Researcher: The target is Darcynin 1, from the Terrabacteria group: MSSPPPPPPVEPAPALTVLLLYTVTPAWLSLSREERRQVEQATLRPLLSRWAPGVRARLYDAEAFTARCSDFAVLEASDLLQFSFFYEALRDTALFTVPYLVVNDLIVGLENGFRHYERQDGLE

The starting binder is a nanobody: QVQLVETGGGLVQPGGSLRLSCTASGFISSNQLMTWYRQAPGKQRELVAVILAAFGLSNYTDSVRGRFTISRDNTKNMVYLQMNSLKPEDTAVYYCNVMGVQSWGQGTQVTVSS

Structure prediction before any mutation:
């Protein structure tokens, strides 16, 4: 019988930064501030808690600075799968089903990802 | 508006293989997450695999890891799902999607039965 192959190198999945650009809908804008808090407490907060620390989010108001979106989120995720499960769960909430927001763009990046895949001789 | 068309489904015996294809009719950046989902009758749609082609990254749910391989050909605007060692529980309609885009294709039926 052949010997088992050597174990593959254990390398953690690379962390991601995701920019989620979105525009709130008239349905969202018609809510009071307290109603908006209640929606967030019923949707975003439980999901961030469930996926912590693998998914973290910071939210930004962008309307005064761009017409591309009203807001954006910067999400940090520990790997592709963690983010994908989080996003699928998020898509099933009132935020997307009413909807209270519409996604303008979803941009994924890795910090210094270019250097991760092209690094041959170390740093300069 | 991006339109997605899934093909390659069919009837196969347990242990068999199928290769699914997803053709996009619009521009899709290599920096977007492309996914395969599946939905069995009476069940919720579930994630199967995800790829971020710009960085050569992919991942899978535990139920398919080691058996399924997602890949993307950016020059042909296509995403593939190679499915090996198929089991009856893999029976479902399979959908591809671009994460952040709200449209869905009609899917392609995969049936694994003896």
């Amino acid at each position: 019988m052949s010997s088992p192959p050597p174990p593959p190198p254990v390398e953690p999945a690379p962390a991601l930064t995701v920019l989620l650009l979105y525009t709130v809908t008239p349905a969202w804008l018609s809510l009071s501030r307290e109603e908006r808090r209640q929606v967030e407490q019923a949707t975003l907060r439980p999901l961030l808690s469930r996926w912590a620390p693998g998914v973290r989010a910071r939210l930004y108001d962008a309307e005064a600075f761009t017409a591309r979106c009203s807001d954006f989120a910067v999400l940090e995720a520990s790997d592709l799968l963690q983010f994908s499960f989080f996003y699928e769960a998020l898509r099933d909430t009132a935020l997307f089903t009413v909807p209270y927001l519409v996604v303008n763009d979803l941009i994924v990046g890795l910090e210094n990802g270019f250097r991760h895949y092209e690094r041959q001789d170390g740093l300069e | 508006q991006v339109q997605l068309v899934e093909t390659g489904g069919g009837l196969v015996q347990p242990g068999g293989s199928l290769r699914l294809s997803c053709t996009a009719s619009g521009f899709i950046s290599s920096n977007q997450l492309m996914t395969w989902y599946r939905q069995a009758p009476g069940k919720q749609r579930e994630l199967v695999a995800v790829i971020l082609a710009a960085f050569g990254l992919s991942n899978y749910t535990d139920s398919v890891r080691g058996r399924f391989t997602i890949s993307r050909d950016n020059t042909k605007n296509m995403v593939y799902l190679q499915m090996n060692s198929l089991k009856p529980e893999d029976t479902a309609v399979y959908y591809c999607n671009v994460m952040g885009v709200q449209s869905w294709g009609q899917g392609t039926q995969v049936t694994v039965s003896s």

Where do they meet?

Modeller: At a target helix carrying Leu80 to Arg91 and a strand running from Val103 to Gly109. The binder's Leu33 in CDR1 and Leu52 in CDR2 touch both, while Met99 in CDR3 and the framework's Tyr37, Leu47 and Thr61 meet the helix. Numbering is sequential along each chain, with no antibody scheme. All structures and effects of edits here are computed, not measured.

Researcher: Is the candidate with histidine in place of the binder's Val50 an improvement?

Modeller: No, it is predicted to be a large step backward. Val50 in CDR2 rests against the target's Leu80, and with histidine no reliable pose emerges. A larger, polar ring probably fits this hydrophobic spot poorly.

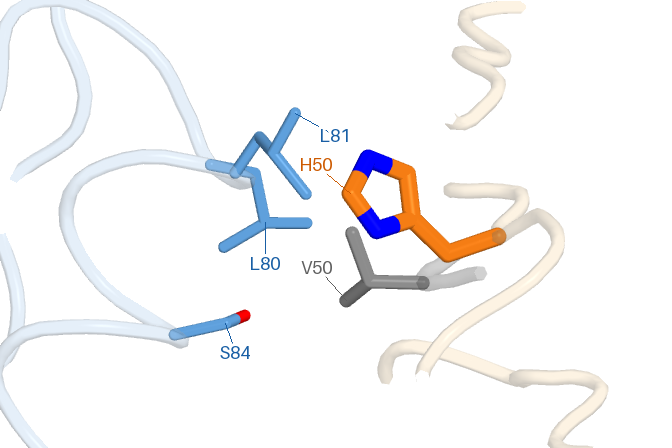
Histidine in place of Val50 near target Leu80, Leu81 and Ser84, with the old side chain gray, the new one orange and target residues blue. Throughout, dashed lines are the polar contacts of just the one model drawn; the discussion ignores those that don't recur across predictions.

Researcher: Do valine in place of Leu57 and aspartate in place of Met99 impair binding?

Modeller: Yes, predicted binding is badly impaired. Leu57 in CDR2 touches the target's Pro14 and Leu110, and Met99 lies against its Phe83, Ser84 and Tyr87. The candidate's placement is uncertain. Burying a charge beside aromatic rings could be costly, but either edit may be responsible.

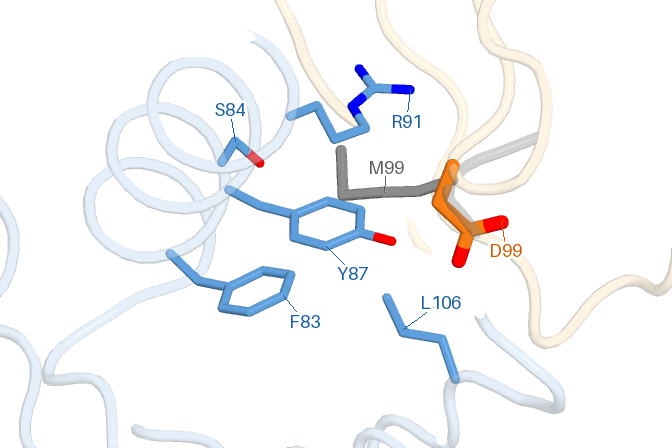
Aspartate in place of Met99, with target Phe83, Ser84 and Tyr87.

Researcher: Compared with the incumbent, still the starting design, does proline in place of Leu52 improve binding?

Modeller: No, predicted binding declines sharply. Leu52 spans the target's Leu80 and Val108, and the proline version has no dependable pose. Proline restricts the backbone and lacks an amide hydrogen, so it may distort CDR2.

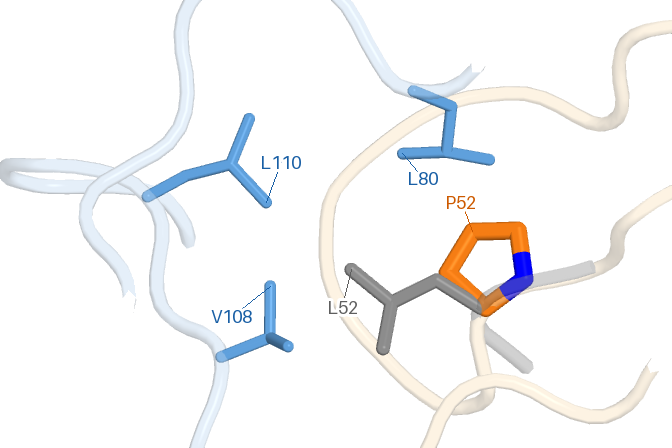
Proline in place of Leu52, laid onto the earlier design's pose beside target Leu80, Val108 and Leu110.

Researcher: Does arginine in place of Met99 bring stronger binding?

Modeller: No, modelled binding weakens greatly. Methionine fits against the target's Phe83, Ser84 and Tyr87, whereas the arginine candidate cannot be placed with confidence. This patch seems to want an uncharged side chain.

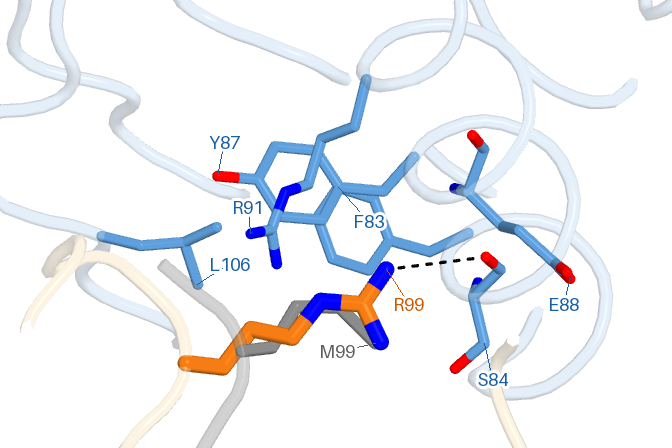
Arginine in place of Met99, with target Phe83, Tyr87 and Arg91.

Researcher: How would you categorise phenylalanine in place of Val50?

Modeller: As strongly affinity-reducing, by prediction. Valine's contact with the target's Leu80 gives way to an uncertain pose. Since a hydrophobic ring fares poorly just as histidine does, bulk is the likelier problem.

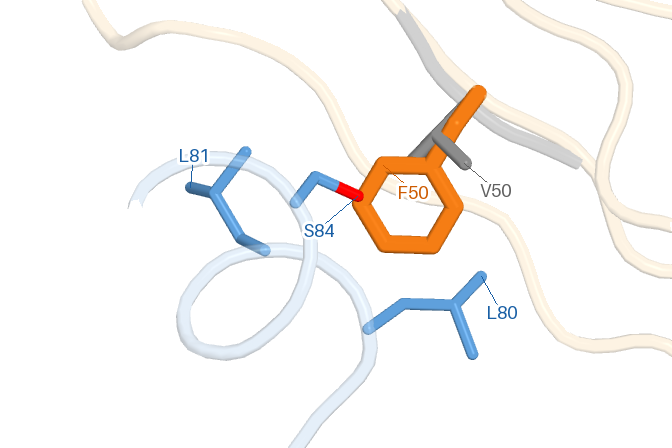
Phenylalanine in place of Val50, laid onto the earlier design's pose beside target Leu80, Leu81 and Ser84.

Researcher: Does the nanobody bind better with asparagine in place of Gln32 and leucine in place of Met99?

Modeller: No, it is predicted to bind worse. Gln32 in CDR1 has no steady target contact to lose, while Met99 sits on the helix. Branched leucine may fit there less well than flexible methionine, but the pose is unreliable and the edits are not separated.

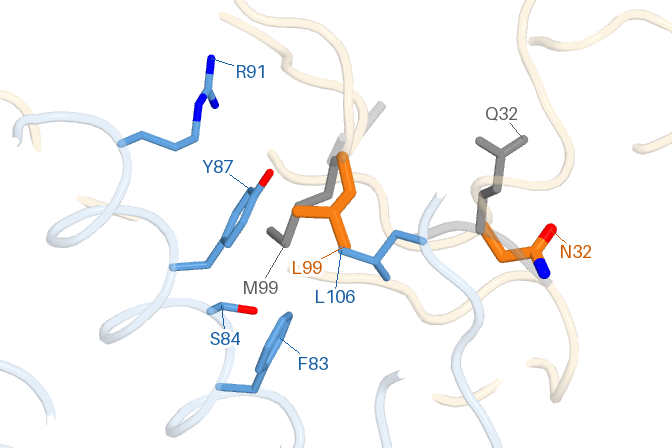
Leucine in place of Met99 and asparagine in place of Gln32, with target Phe83, Tyr87 and Leu106.

Researcher: Is aspartate in place of Leu52, with tryptophan in place of Phe55, an improvement?

Modeller: No, the prediction is a major setback. In the incumbent, Leu52 meets the target's Leu80 and Val108, and Phe55, also in CDR2, meets its Leu110 and Gly113. The new contacts cannot be trusted. Charge on a hydrophobic surface, extra bulk or both may be at fault.

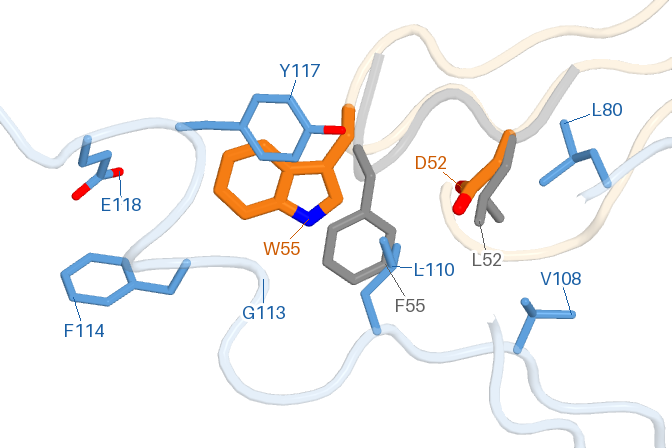
Tryptophan in place of Phe55 and aspartate in place of Leu52, laid onto the earlier design's pose beside target Leu80, Val108, Leu110 and Gly113.

Researcher: Do methionines in place of Gly100 and Gln102 impair binding?

Modeller: No, they improve predicted binding, and this candidate becomes the incumbent. The old CDR3 residues only graze the target. Now Met100 lies against its Asp105 and Leu106, and Met102 reaches its Phe96. Hydrogen bonds also appear from the binder's Gln32 to the target's Leu106 backbone, and from the Met99 backbone to the target's Tyr87. The methionines plausibly cover surface that was little used.

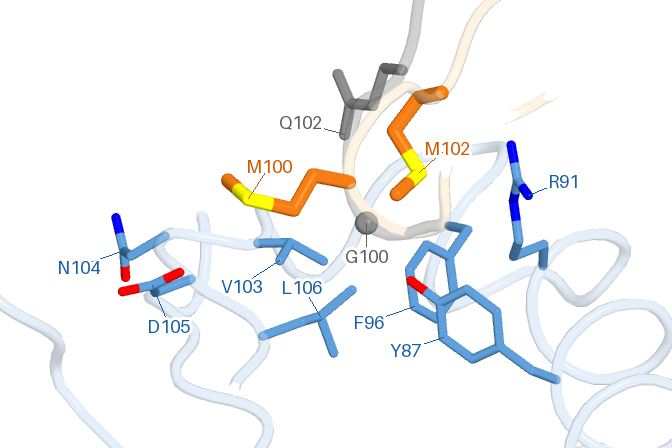
Methionines in place of Gly100 and Gln102, with target Phe96, Asp105 and Leu106.

Researcher: Against that incumbent, do lysine in place of Asn59 and phenylalanine in place of Met102 improve binding?

Modeller: No, predicted binding is on a par, so neither is kept. Lys59 in CDR2 touches the target's Leu80 as well as Leu81, and Phe102 its Arg91 and Val103 as well as Phe96. Losses may offset this: Gln32's hydrogen bond goes, and Leu52 and Leu57 leave the target's Leu80 and Pro14, respectively.

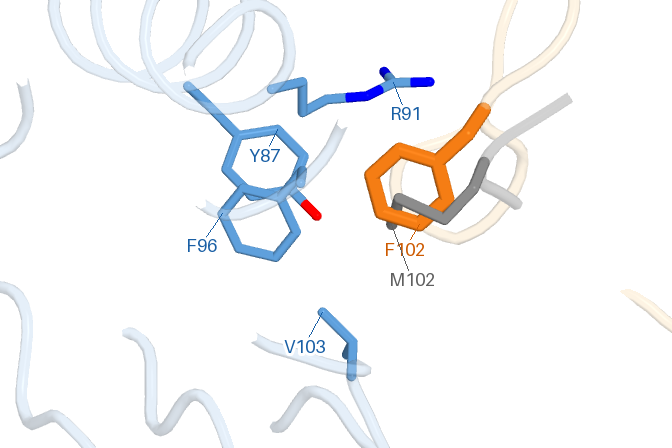
Phenylalanine in place of Met102, with target Arg91, Phe96 and Val103.

Researcher: Do glycine in place of Met100 and aspartate in place of Met102 bring stronger binding?

Modeller: No, computed binding roughly matches the incumbent, which stays. The packing of both methionines disappears, as do hydrogen bonds from the binder's Asn31, Gln32 and Asn97. However, Asp102 forms a salt bridge with the target's Arg91, which may compensate.

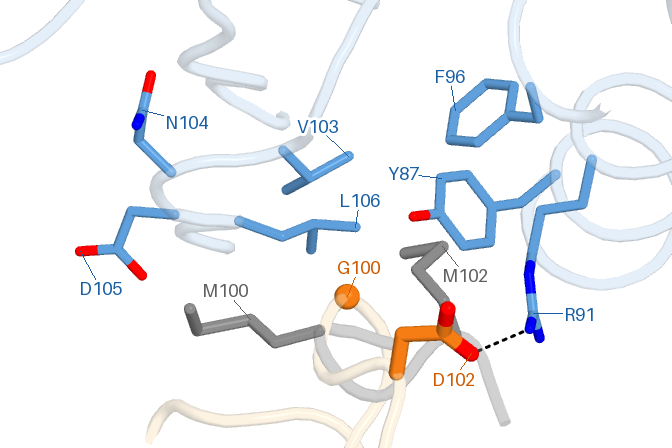
Glycine in place of Met100 and aspartate in place of Met102, with target Arg91, Phe96 and Leu106.

Researcher: How would you categorise isoleucine in place of Met100?

Modeller: As affinity-neutral in the prediction, so methionine remains. Isoleucine keeps contact with the target's Asp105 and trades Leu106 for Val103. Either hydrophobic side chain seems able to cover this strand.

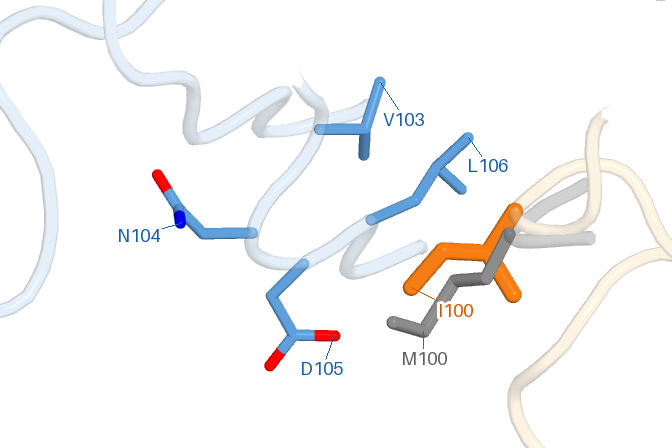
Isoleucine in place of Met100, with target Val103, Asp105 and Leu106.

Researcher: Does the nanobody bind better with histidine in place of Val101?

Modeller: Yes, it is predicted to, and the edit is carried forward. Val101's backbone hydrogen-bonds to the target's Arg91, which His101 only brushes. Instead, Met100 bonds through its backbone to the target's Tyr87 and Arg91 and touches Asn104. The binder's Leu47, Leu52 and Asn97 lose contacts, so the gain is not obvious, but it may come from CDR3 settling differently.

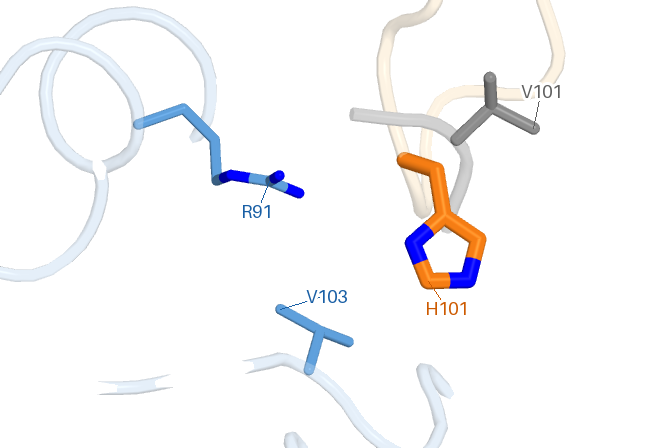
Histidine in place of Val101, with target Arg91 and Val103.

Researcher: Is isoleucine in place of Leu33, with asparagine in place of Leu52, an improvement?

Modeller: Yes, a predicted improvement, and the new incumbent. Both positions keep their target partners: Leu80, Phe83 and Val108 for Ile33, and Val108 for Asn52. The binder's Asn31 and Phe55 now also lean on Val108, and Gln32 hydrogen-bonds to the target's Asp105. Met100's backbone bonds and Leu57's packing against the target's Leu110 are lost. CDR1 and CDR2 may sit better along the strand, though neither edit alone can be credited.

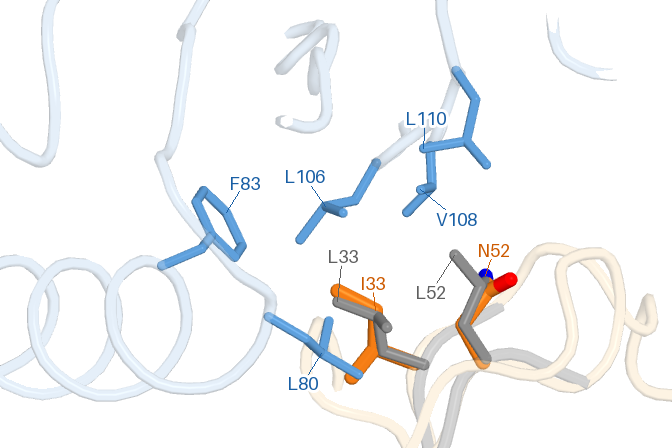
Isoleucine in place of Leu33 and asparagine in place of Leu52, with target Leu80, Phe83 and Val108.

Researcher: Do arginine in place of Gln32 and leucine in place of Asn59 impair binding?

Modeller: Yes, severely, according to the prediction. In the incumbent, Gln32 bonds to the target's Asp105 and Asn59 touches its Leu81. Arginine might seem a natural partner for aspartate, but no trustworthy pose results, and the cause remains unresolved.

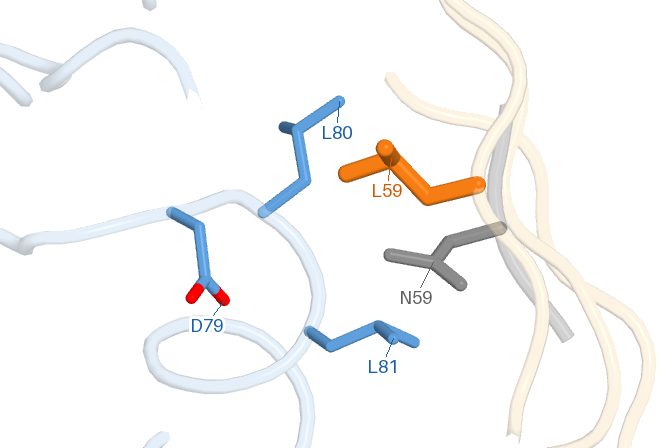
Leucine in place of Asn59, with target Asp79, Leu80 and Leu81.

Researcher: Compared with the incumbent, does glycine in place of Met100 alone improve binding?

Modeller: No, predicted binding declines. Methionine covers the target's Val103, Asp105 and Leu106, while glycine merely skims Tyr87 and Val103. Gln32's bond and Met102's contact with the target's Phe96 also vanish. This supports the idea that Asp102 compensates for glycine in the earlier candidate, although the backgrounds differ.

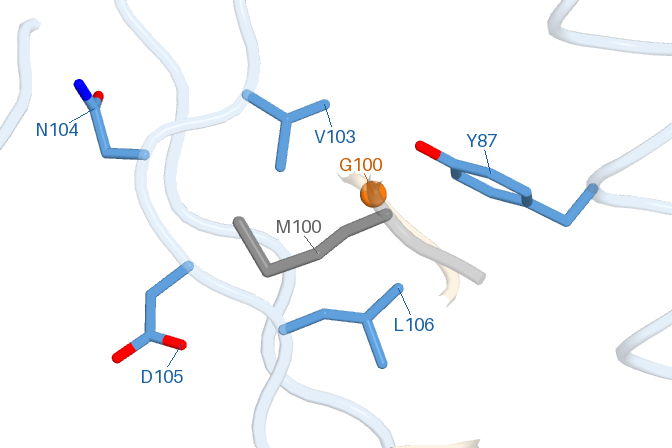
Glycine in place of Met100, with target Val103, Asp105 and Leu106.

Researcher: Do isoleucine in place of Val50 and phenylalanine in place of Leu57 bring stronger binding?

Modeller: No, expected binding is far weaker. Ile50 still meets the target's Leu80, and Phe57 presses on Leu16 and Leu80, which leucine hardly reaches. Yet the binder's Thr61 and Met102 lose the target's Phe85 and Phe96, respectively. Added bulk around Leu80 may shift the whole binder.

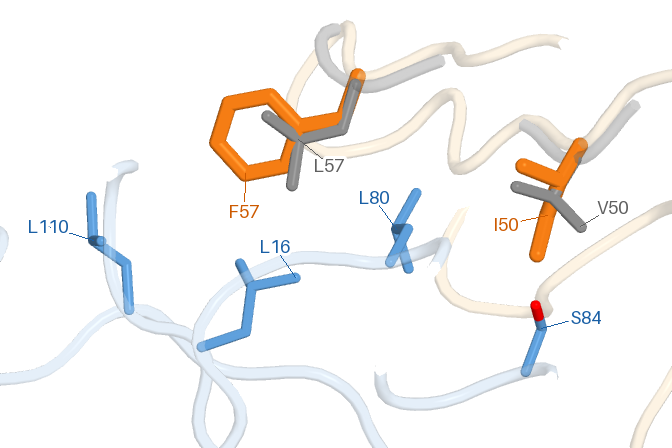
Phenylalanine in place of Leu57 and isoleucine in place of Val50, with target Leu16 and Leu80.

Researcher: How would you categorise valine in place of Asn31 with tryptophan in place of Phe55?

Modeller: As markedly affinity-reducing in the prediction. Asn31 bonds to the target's Val108 backbone; Val31 does so through its own backbone and touches Ile107. Trp55 keeps phenylalanine's contacts with the target's Val108, Gly109 and Leu110 and adds a hydrogen bond to the Val108 backbone. These contacts do not explain the drop.

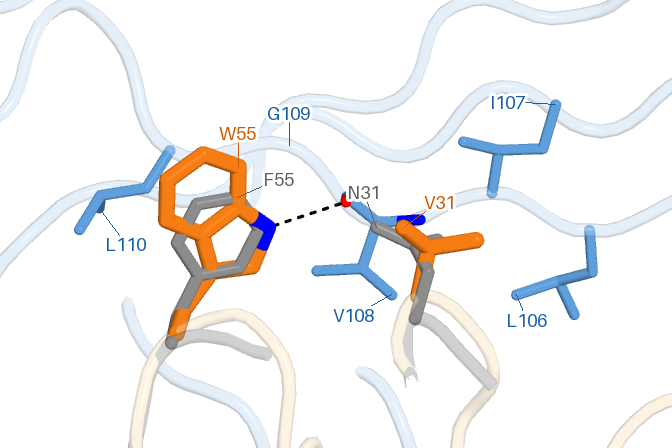
Tryptophan in place of Phe55 and valine in place of Asn31, with target Ile107, Val108 and Leu110.

Researcher: Does the nanobody bind better with threonine in place of Asn31 and arginine in place of Asn59?

Modeller: No, predicted binding is much worse. Arg59 reaches the target's Leu80 besides Leu81, but Thr31 loses asparagine's bond to the Val108 backbone. The binder's Gln32, Asn52 and Met102 also lose contacts. A loosened hold on the strand is plausible, though either edit could cause it.

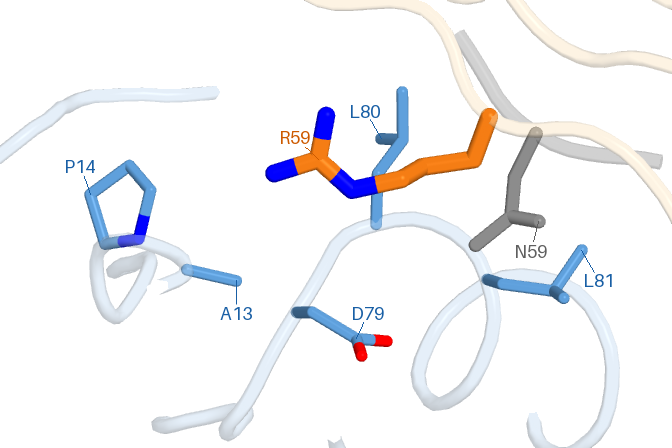
Arginine in place of Asn59, with target Asp79, Leu80 and Leu81.

Researcher: Is methionine in place of Leu57 an improvement?

Modeller: No, it is predicted to be on par and is not kept. Leucine lightly brushes the target's Leu16, Leu80 and Leu110, and methionine is similarly loose near Pro14, Leu80, Val108 and Leu110. Gln32 gains a bond to the target's Leu106 backbone without evident benefit.

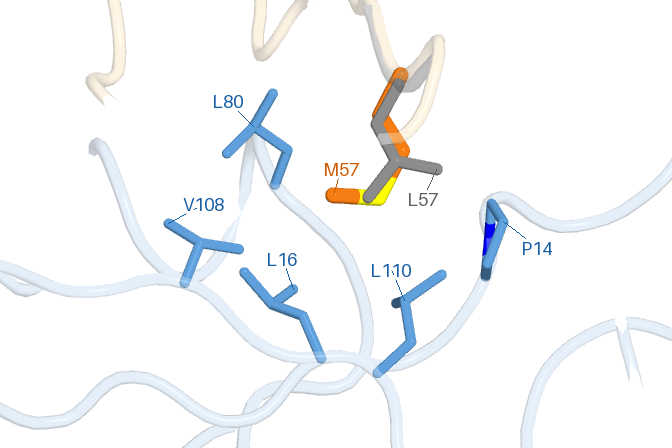
Methionine in place of Leu57, with target Pro14, Leu80 and Leu110.

Researcher: Which design is best overall?

Modeller: The incumbent carrying Ile33, Asn52, Met100, His101 and Met102, which has a confidently modelled interface and is predicted to bind far better than the start: QVQLVETGGGLVQPGGSLRLSCTASGFISSNQIMTWYRQAPGKQRELVAVINAAFGLSNYTDSVRGRFTISRDNTKNMVYLQMNSLKPEDTAVYYCNVMMHMSWGQGTQVTVSS

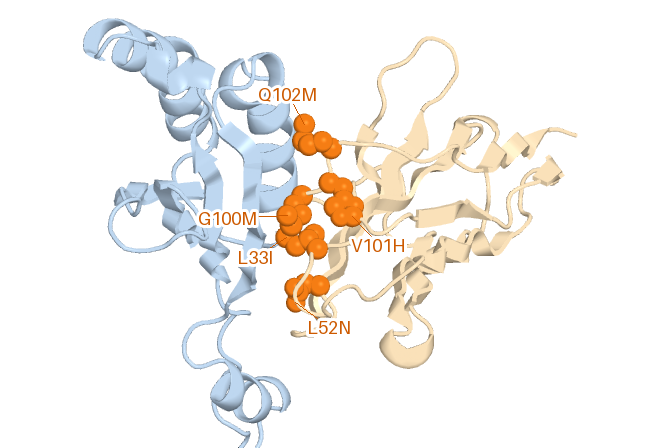
The final complex, with the target pale blue, the binder pale orange and side chains that differ from the start as orange spheres.

Researcher: What does this target want from a binder?

Modeller: The predictions favor hydrophobic cover across helix and strand. In CDR3, that means Met99 against the target's Phe83 and Tyr87, methionine or isoleucine at 100 along the strand, and Met102 on the target's Phe96, with His101 probably helping indirectly. Aspartate at 102, paired with the target's Arg91, may be an alternative.

They also favor Ile33 and Asn52 together, alongside Phe55, around the target's Val108, with the amides of Asn31 and Gln32 hydrogen-bonding to the strand. On the helix, compact Val50 meets the target's Leu80, Asn59 its Leu81, and the framework its Phe85, Glu88 and Arg91.

They disfavor rings at binder position 50, proline at 52, arginine at 99 and uncompensated glycine at 100. Aspartate at 52 or 99, tryptophan at 55 and replacing Asn31 also look risky, though that evidence comes only from paired edits.